The target was a winged helix-turn-helix domain-containing protein from Lactobacillaceae.

Target sequence: MIDYKTLKHSENGMPTWDAFLGPMLKIATTKDEWIGRELDEAVVKEINLPEELANLRYASKYHDLVAINRAGWALSDLKLAGLLVSSRRSIYKISDSGKKILNKYGLNITRELVHSHTLSINENFKR

Starting minibinder sequence: MSLISKVKEVLEEGIDSDTAHEKIMAAMNEYRYEIGTSEPNEEAFHDLQSEIRDLMKKHGLSLFQ

Predicted starting complex, target first:
Amino acid sequence: MIDYKTLKHSENGMPTWDAFLGPMLKIATTKDEWIGRELDEAVVKEINLPEELANLRYASKYHDLVAINRAGWALSDLKLAGLLVSSRRSIYKISDSGKKILNKYGLNITRELVHSHTLSINENFKR
Amino acid sequence: MSLISKVKEVLEEGIDSDTAHEKIMAAMNEYRYEIGTSEPNEEAFHDLQSEIRDLMKKHGLSLFQ
Repeated sequence: MIDYKTLKHSENGMPTWDAFLGPMLKIATTKDEWIGRELDEAVVKEINLPEELANLRYASKYHDLVAINRAGWALSDLKLAGLLVSSRRSIYKISDSGKKILNKYGLNITRELVHSHTLSINENFKR
Repeated sequence: MSLISKVKEVLEEGIDSDTAHEKIMAAMNEYRYEIGTSEPNEEAFHDLQSEIRDLMKKHGLSLFQ
């Protein structure tokens, strides 16, 4: 179990979306492949949020669970950076780059670090 | 160009659905990176996300797929 109190969080104690990046990569290593929604749910479960935060929903039209939604955006960010890869729709696994980043930084993976990998991929592709 | 306008443009390009989805997600992730992690910006982004989810659904796409 990851202690959610050690993660970057807002005033209400909820981990920010980028706080899910490290835990997402770690949990991704526990299977060869993951269904994306199940990976999101597994990461949120591993963080072990108190009931109030686990049940927190947006006021908007869809009333998404805040934690699950934030995990989903972390997954999307990691996929864009090539740290997770998708072999087919909804199926994800950690890449070799993702394993190296997890090994080097542990759970302390920032949105800036991930974005730098995204920028690097874009520059190589353009050139 | 606004995020919503960019999404509409991609959905109307007539490209394959996987490529359209990838382009939309990249645009949303870049926008999300730029606004950061504050609670007010997070709530505002979720309103945009809800609108974009509706637009994508009209074209047969799911946001998180």

All structures and effects on binding were predicted by computation, and none was measured in an experiment.

The first variant, Q49E, changed a glutamine in the binder's third helix that hydrogen-bonded to target Asn69 and Trp73. The replacement was predicted to be tolerated, with no clear gain or loss. Glutamate, similar in shape, kept these bonds, and its charge near target Asp64 had no evident cost. The starting design remained the template.

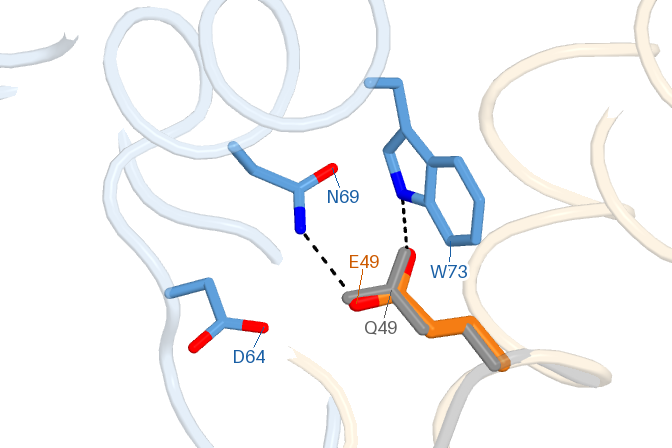
Q49E beside target Asp64, Asn69 and Trp73, with the old side chain in gray, the new one in orange and target residues in blue. Dashes in these pictures mark polar contacts in a single prediction; the text follows the consensus of the predictions, so the two can differ.

E30D shortened a residue in the binder's second helix that lay against target His115 and hydrogen-bonded to it. This was predicted to be tolerated, and the template stayed the same. Aspartate only grazed His115, suggesting that the bond contributed little.

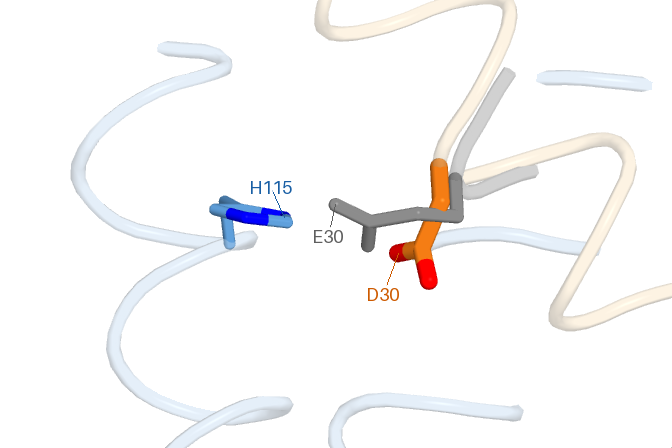
E30D with target His115.

G36I + D54I altered a binder loop glycine at the fringe of target Trp17 and Arg111, and a third-helix aspartate that formed a salt bridge with target Lys61 and a hydrogen bond with Tyr62. The pair was predicted to be damaging and was dropped. Ile36 added no real contact, while Ile54 still leaned on Tyr62 but could make neither polar interaction. Either that loss or the stiffening of the loop may have been responsible.

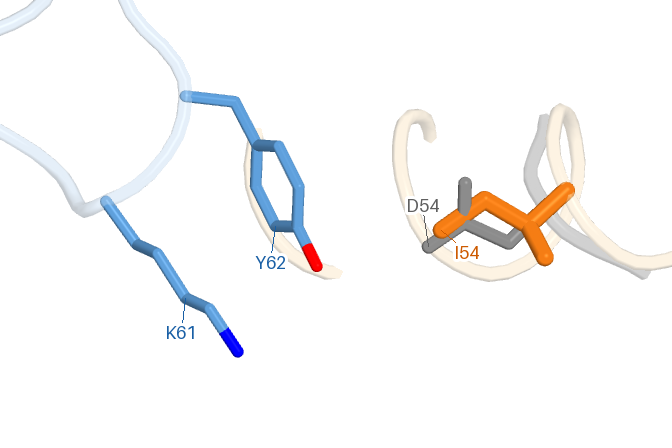
D54I with target Lys61 and Tyr62.

In E42L + F64L, the binder gave up a third-helix glutamate bonded to target Tyr58 and Arg70, and a tail phenylalanine resting on target Gly72 and Trp73. The prediction was highly damaging, so neither was kept. Leu42 touched target Thr16 and Arg70 without polar bonds, and Leu64 had no stable contact. The costs of the two replacements could not be separated.

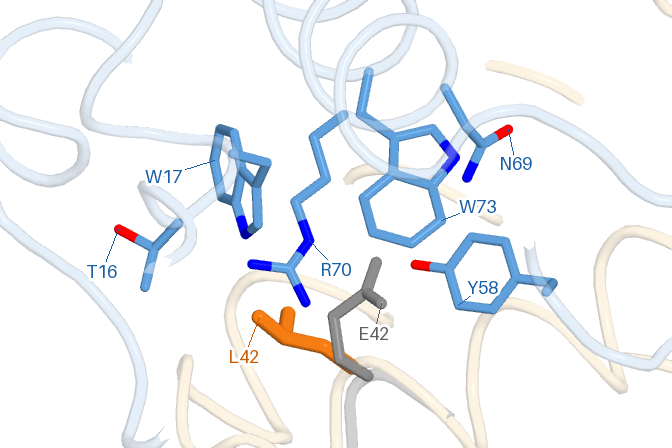
E42L among target Thr16, Trp17, Tyr58, Asn69, Arg70 and Trp73.

N29L replaced a second-helix asparagine that sat against target Trp73, Ser76 and Leu80 and hydrogen-bonded to Ser76. It was predicted to be advantageous and became the template. Leucine contacted target Trp17, Trp73, Ser76 and Asp77, and its backbone bonded to Arg111. A nonpolar side chain probably suited the space by the tryptophans better than an amide, which must shed water to be buried.

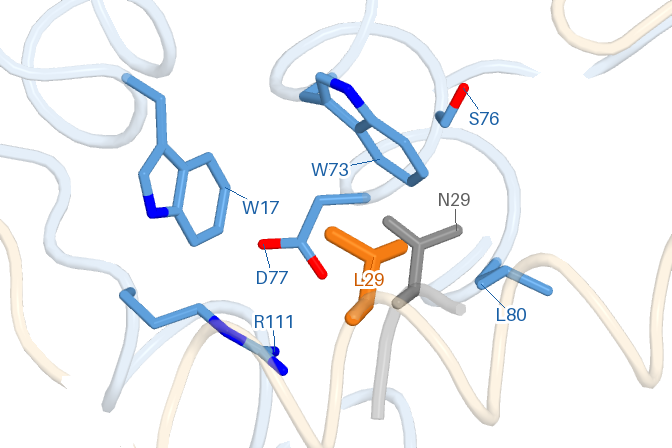
N29L among target Trp17, Trp73, Ser76, Asp77, Leu80 and Arg111.

E42D + H46Y changed neighbors on the binder's third helix. In the template, Glu42 paired with target Arg70, while His46 lay against target Tyr58 and hydrogen-bonded to Ser60 and Asp64. Together the replacements were predicted to be advantageous, and both joined Leu29 in the template. Asp42 kept the salt bridge and bonded to Tyr58. Tyr46 spread across Tyr58, Asp64 and Asn69, bonding to Asp64 and the backbone of target His63 and Asp64. A larger ring with a hydroxyl may have fitted this loop well, although neither replacement was tried alone.

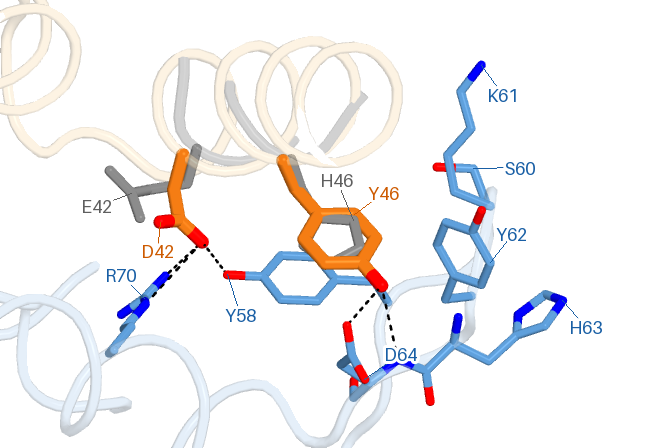
H46Y + E42D with target Tyr58, Ser60, Lys61, Tyr62, His63, Asp64 and Arg70.

M28F + F64L involved two binder residues that met target Trp73, one from the second helix and one from the tail. The combination was predicted to be highly damaging and was discarded. Both new side chains still reached Trp73, so their own contacts did not explain the result, though binder Leu29 and Tyr33 lost touch with target Trp17. F64L had now appeared in two very poor variants, which cast suspicion on it without isolating it.

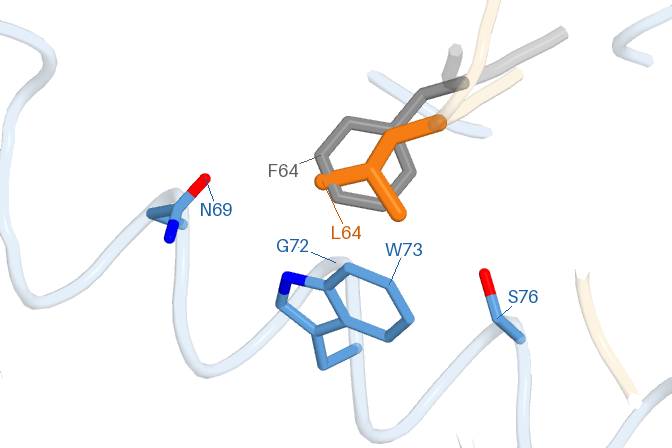
F64L near target Asn69, Gly72, Trp73 and Ser76.

A26E + L29R put charges into the binder's second helix, where Ala26 touched target Leu80 and Leu29 sat by target Trp17 and Trp73. This variant was predicted to be damaging, leaving the template unchanged. Glu26 still met Leu80, but Arg29 contacted target Asp77 and Leu80 instead of the tryptophans. Losing that nonpolar contact was a plausible cause, although Glu26 may have contributed.

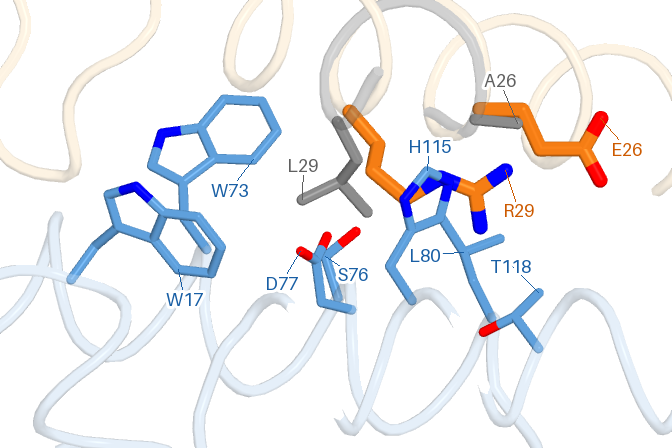
L29R + A26E with target Trp17, Trp73, Ser76, Asp77, Leu80, His115 and Thr118.

S38F + L63Y enlarged a binder loop serine that brushed target Glu11 and a tail leucine that rested against target Trp73. The pair was predicted to be highly damaging and was set aside. Phe38 found no lasting partner, Tyr63 hardly reached Trp73, and binder Phe64 lost contact with target Gly72. The added bulk may have unsettled the tail or the loop.

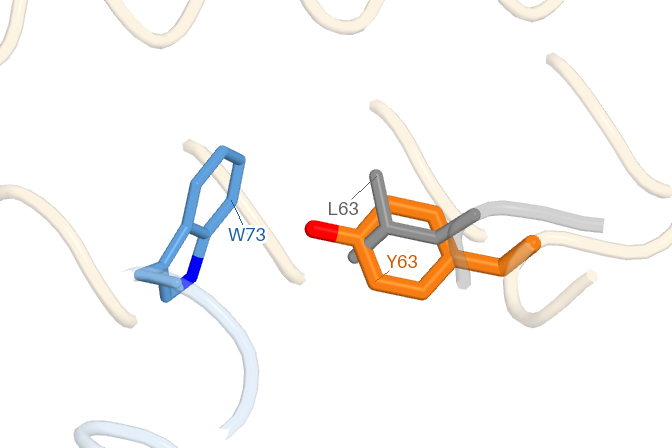
L63Y with target Trp73.

E39N replaced a glutamate at the start of the binder's third helix, which formed a salt bridge with target Arg70 and hydrogen bonds with the loop at Ser10 and Glu11. On its own it was predicted to be damaging, and Glu39 stayed. The shorter, neutral asparagine held no consistent contact. Glutamate's reach and charge probably anchored this end of the helix, despite the like charge of Glu11 nearby.

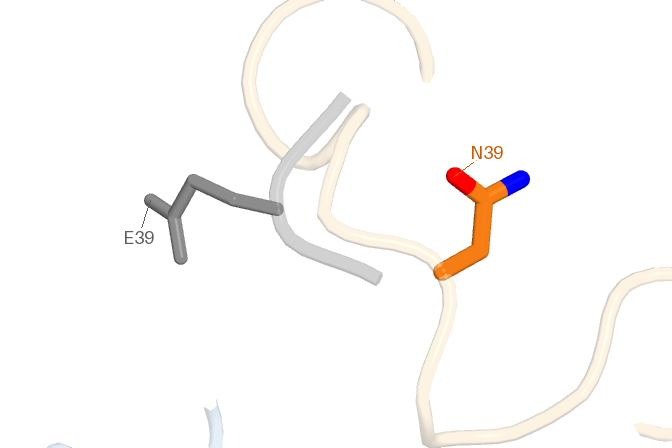
E39N, with the old binder overlaid on the new pose and no target residue near enough to be drawn.

A26V enlarged the binder alanine facing target Leu80. Valine was predicted to be tolerated but no better, and was not adopted. It kept the Leu80 contact and also reached target Phe125, so there seemed to be spare room here but little reward for filling it.

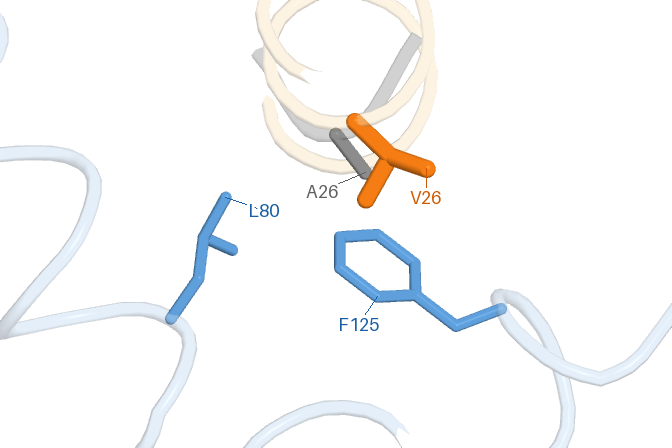
A26V with target Leu80 and Phe125.

E30N + T37E changed the binder glutamate bonded to target His115 and a loop threonine lying against target Thr16. The predicted effect was neutral, and the template was retained. Asn30 traded His115 for target Phe125, again suggesting that the His115 bond was dispensable. Glu37 gained a hydrogen bond to target Trp17 and a salt bridge with Arg111, perhaps offset by repulsion from target Asp18.

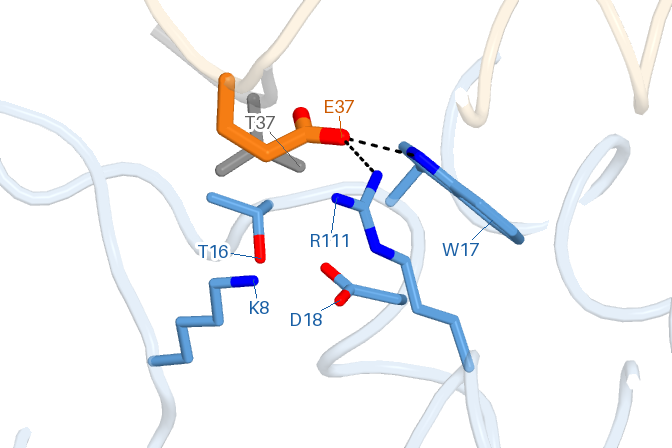
T37E among target Lys8, Thr16, Trp17, Asp18 and Arg111.

E22R + L29A reversed the charge of a second-helix residue paired with target Lys79 and trimmed the binder leucine beside the target's tryptophans. The variant was predicted to be damaging and was not carried forward. Arg22 still touched target Leu80 but lost the salt bridge, while Ala29 only skimmed Asp77 and Leu80. Either loss could have mattered, and the result was consistent with a preference for leucine at position 29.

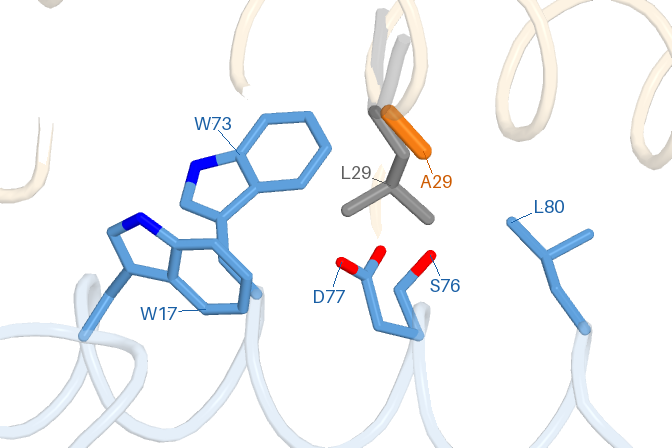
L29A with target Trp17, Trp73, Ser76, Asp77 and Leu80.

D42H exchanged the binder aspartate that bonded to target Tyr58 and Arg70. Histidine was predicted to be tolerated, without improving on the template, which kept Asp42. The ring lay against target Thr16, Trp17 and Arg70 and hydrogen-bonded to the Trp17 backbone. These contacts apparently made up for the salt bridge, so a negative charge was not essential here.

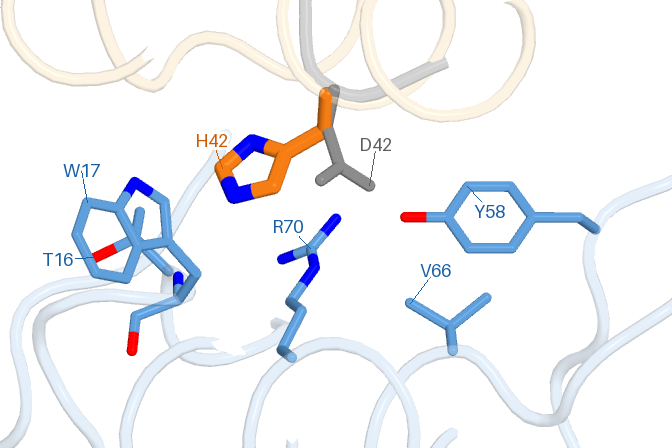
D42H among target Thr16, Trp17, Tyr58, Val66 and Arg70.

P40N replaced a proline early in the binder's third helix that had only marginal contact with target Glu11. It too was predicted to be tolerated, and the template stood. Asparagine made no steady contact, as might be expected for a position at the edge of the interface.

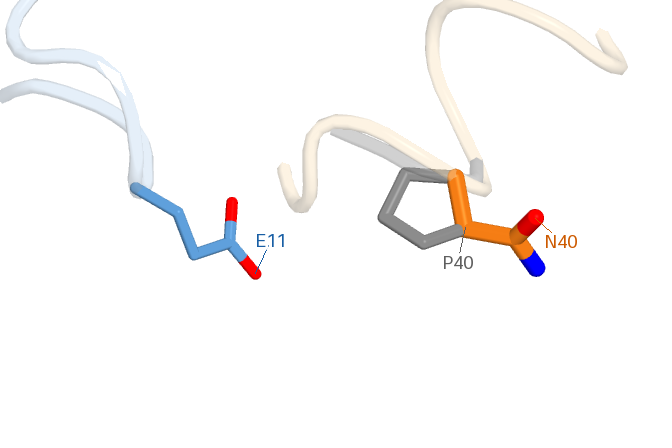
P40N with target Glu11.

F45Y + D47S altered two third-helix residues of the binder: Phe45 lay against target Trp73, and Asp47 hydrogen-bonded to target Ser60. This pair was predicted to be highly damaging and was rejected. Tyr45 lost its hold on Trp73, and Ser47 merely brushed target Lys61. A hydroxyl may have fitted poorly in the nonpolar cluster around Trp73, but the lost Ser60 bond could share the blame.

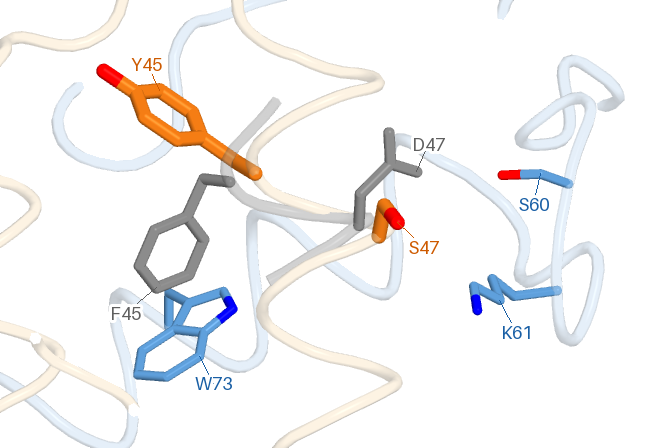
F45Y + D47S with target Ser60, Lys61 and Trp73.

The best design overall carried N29L + E42D + H46Y. It was predicted to bind better than the starting design, with a confidently modelled interface.

Final sequence: MSLISKVKEVLEEGIDSDTAHEKIMAAMLEYRYEIGTSEPNDEAFYDLQSEIRDLMKKHGLSLFQ

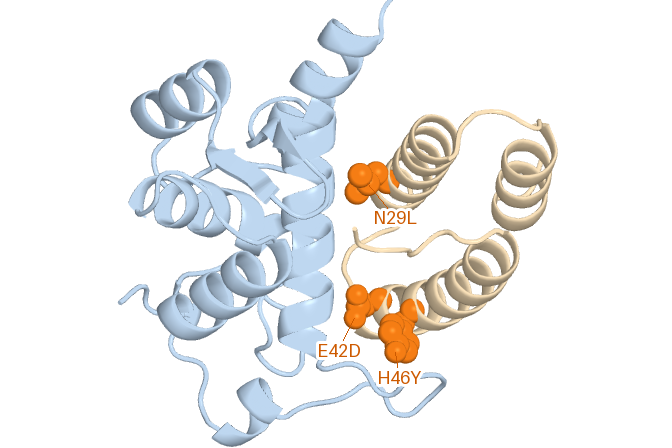
The final complex, with the target in pale blue, the binder in pale orange and the side chains that differ from the start as orange spheres.

Taken together, the predictions favored a largely nonpolar cluster around target Trp73, supplied by binder Met25, Met28, Leu29, Phe45, Leu63 and Phe64. Leucine at position 29, which also reached target Trp17, was the only replacement predicted to be advantageous by itself. Beside this core, they favored a glutamate at position 39 for target Ser10 and Arg70, and Tyr46 together with Asp42 against the target surface around Tyr58, Asp64 and Arg70. Position 42 also accepted histidine, and positions 26, 30, 37, 40 and 49 accepted certain replacements without gain.

The predictions argued against shortening and neutralizing Glu39. On the less certain evidence of paired replacements, they also disfavored a charged or very small residue at position 29, changes to Met28, Phe45, Leu63 or Phe64, and removal of the binder's acidic side chains at positions 22, 47 and 54.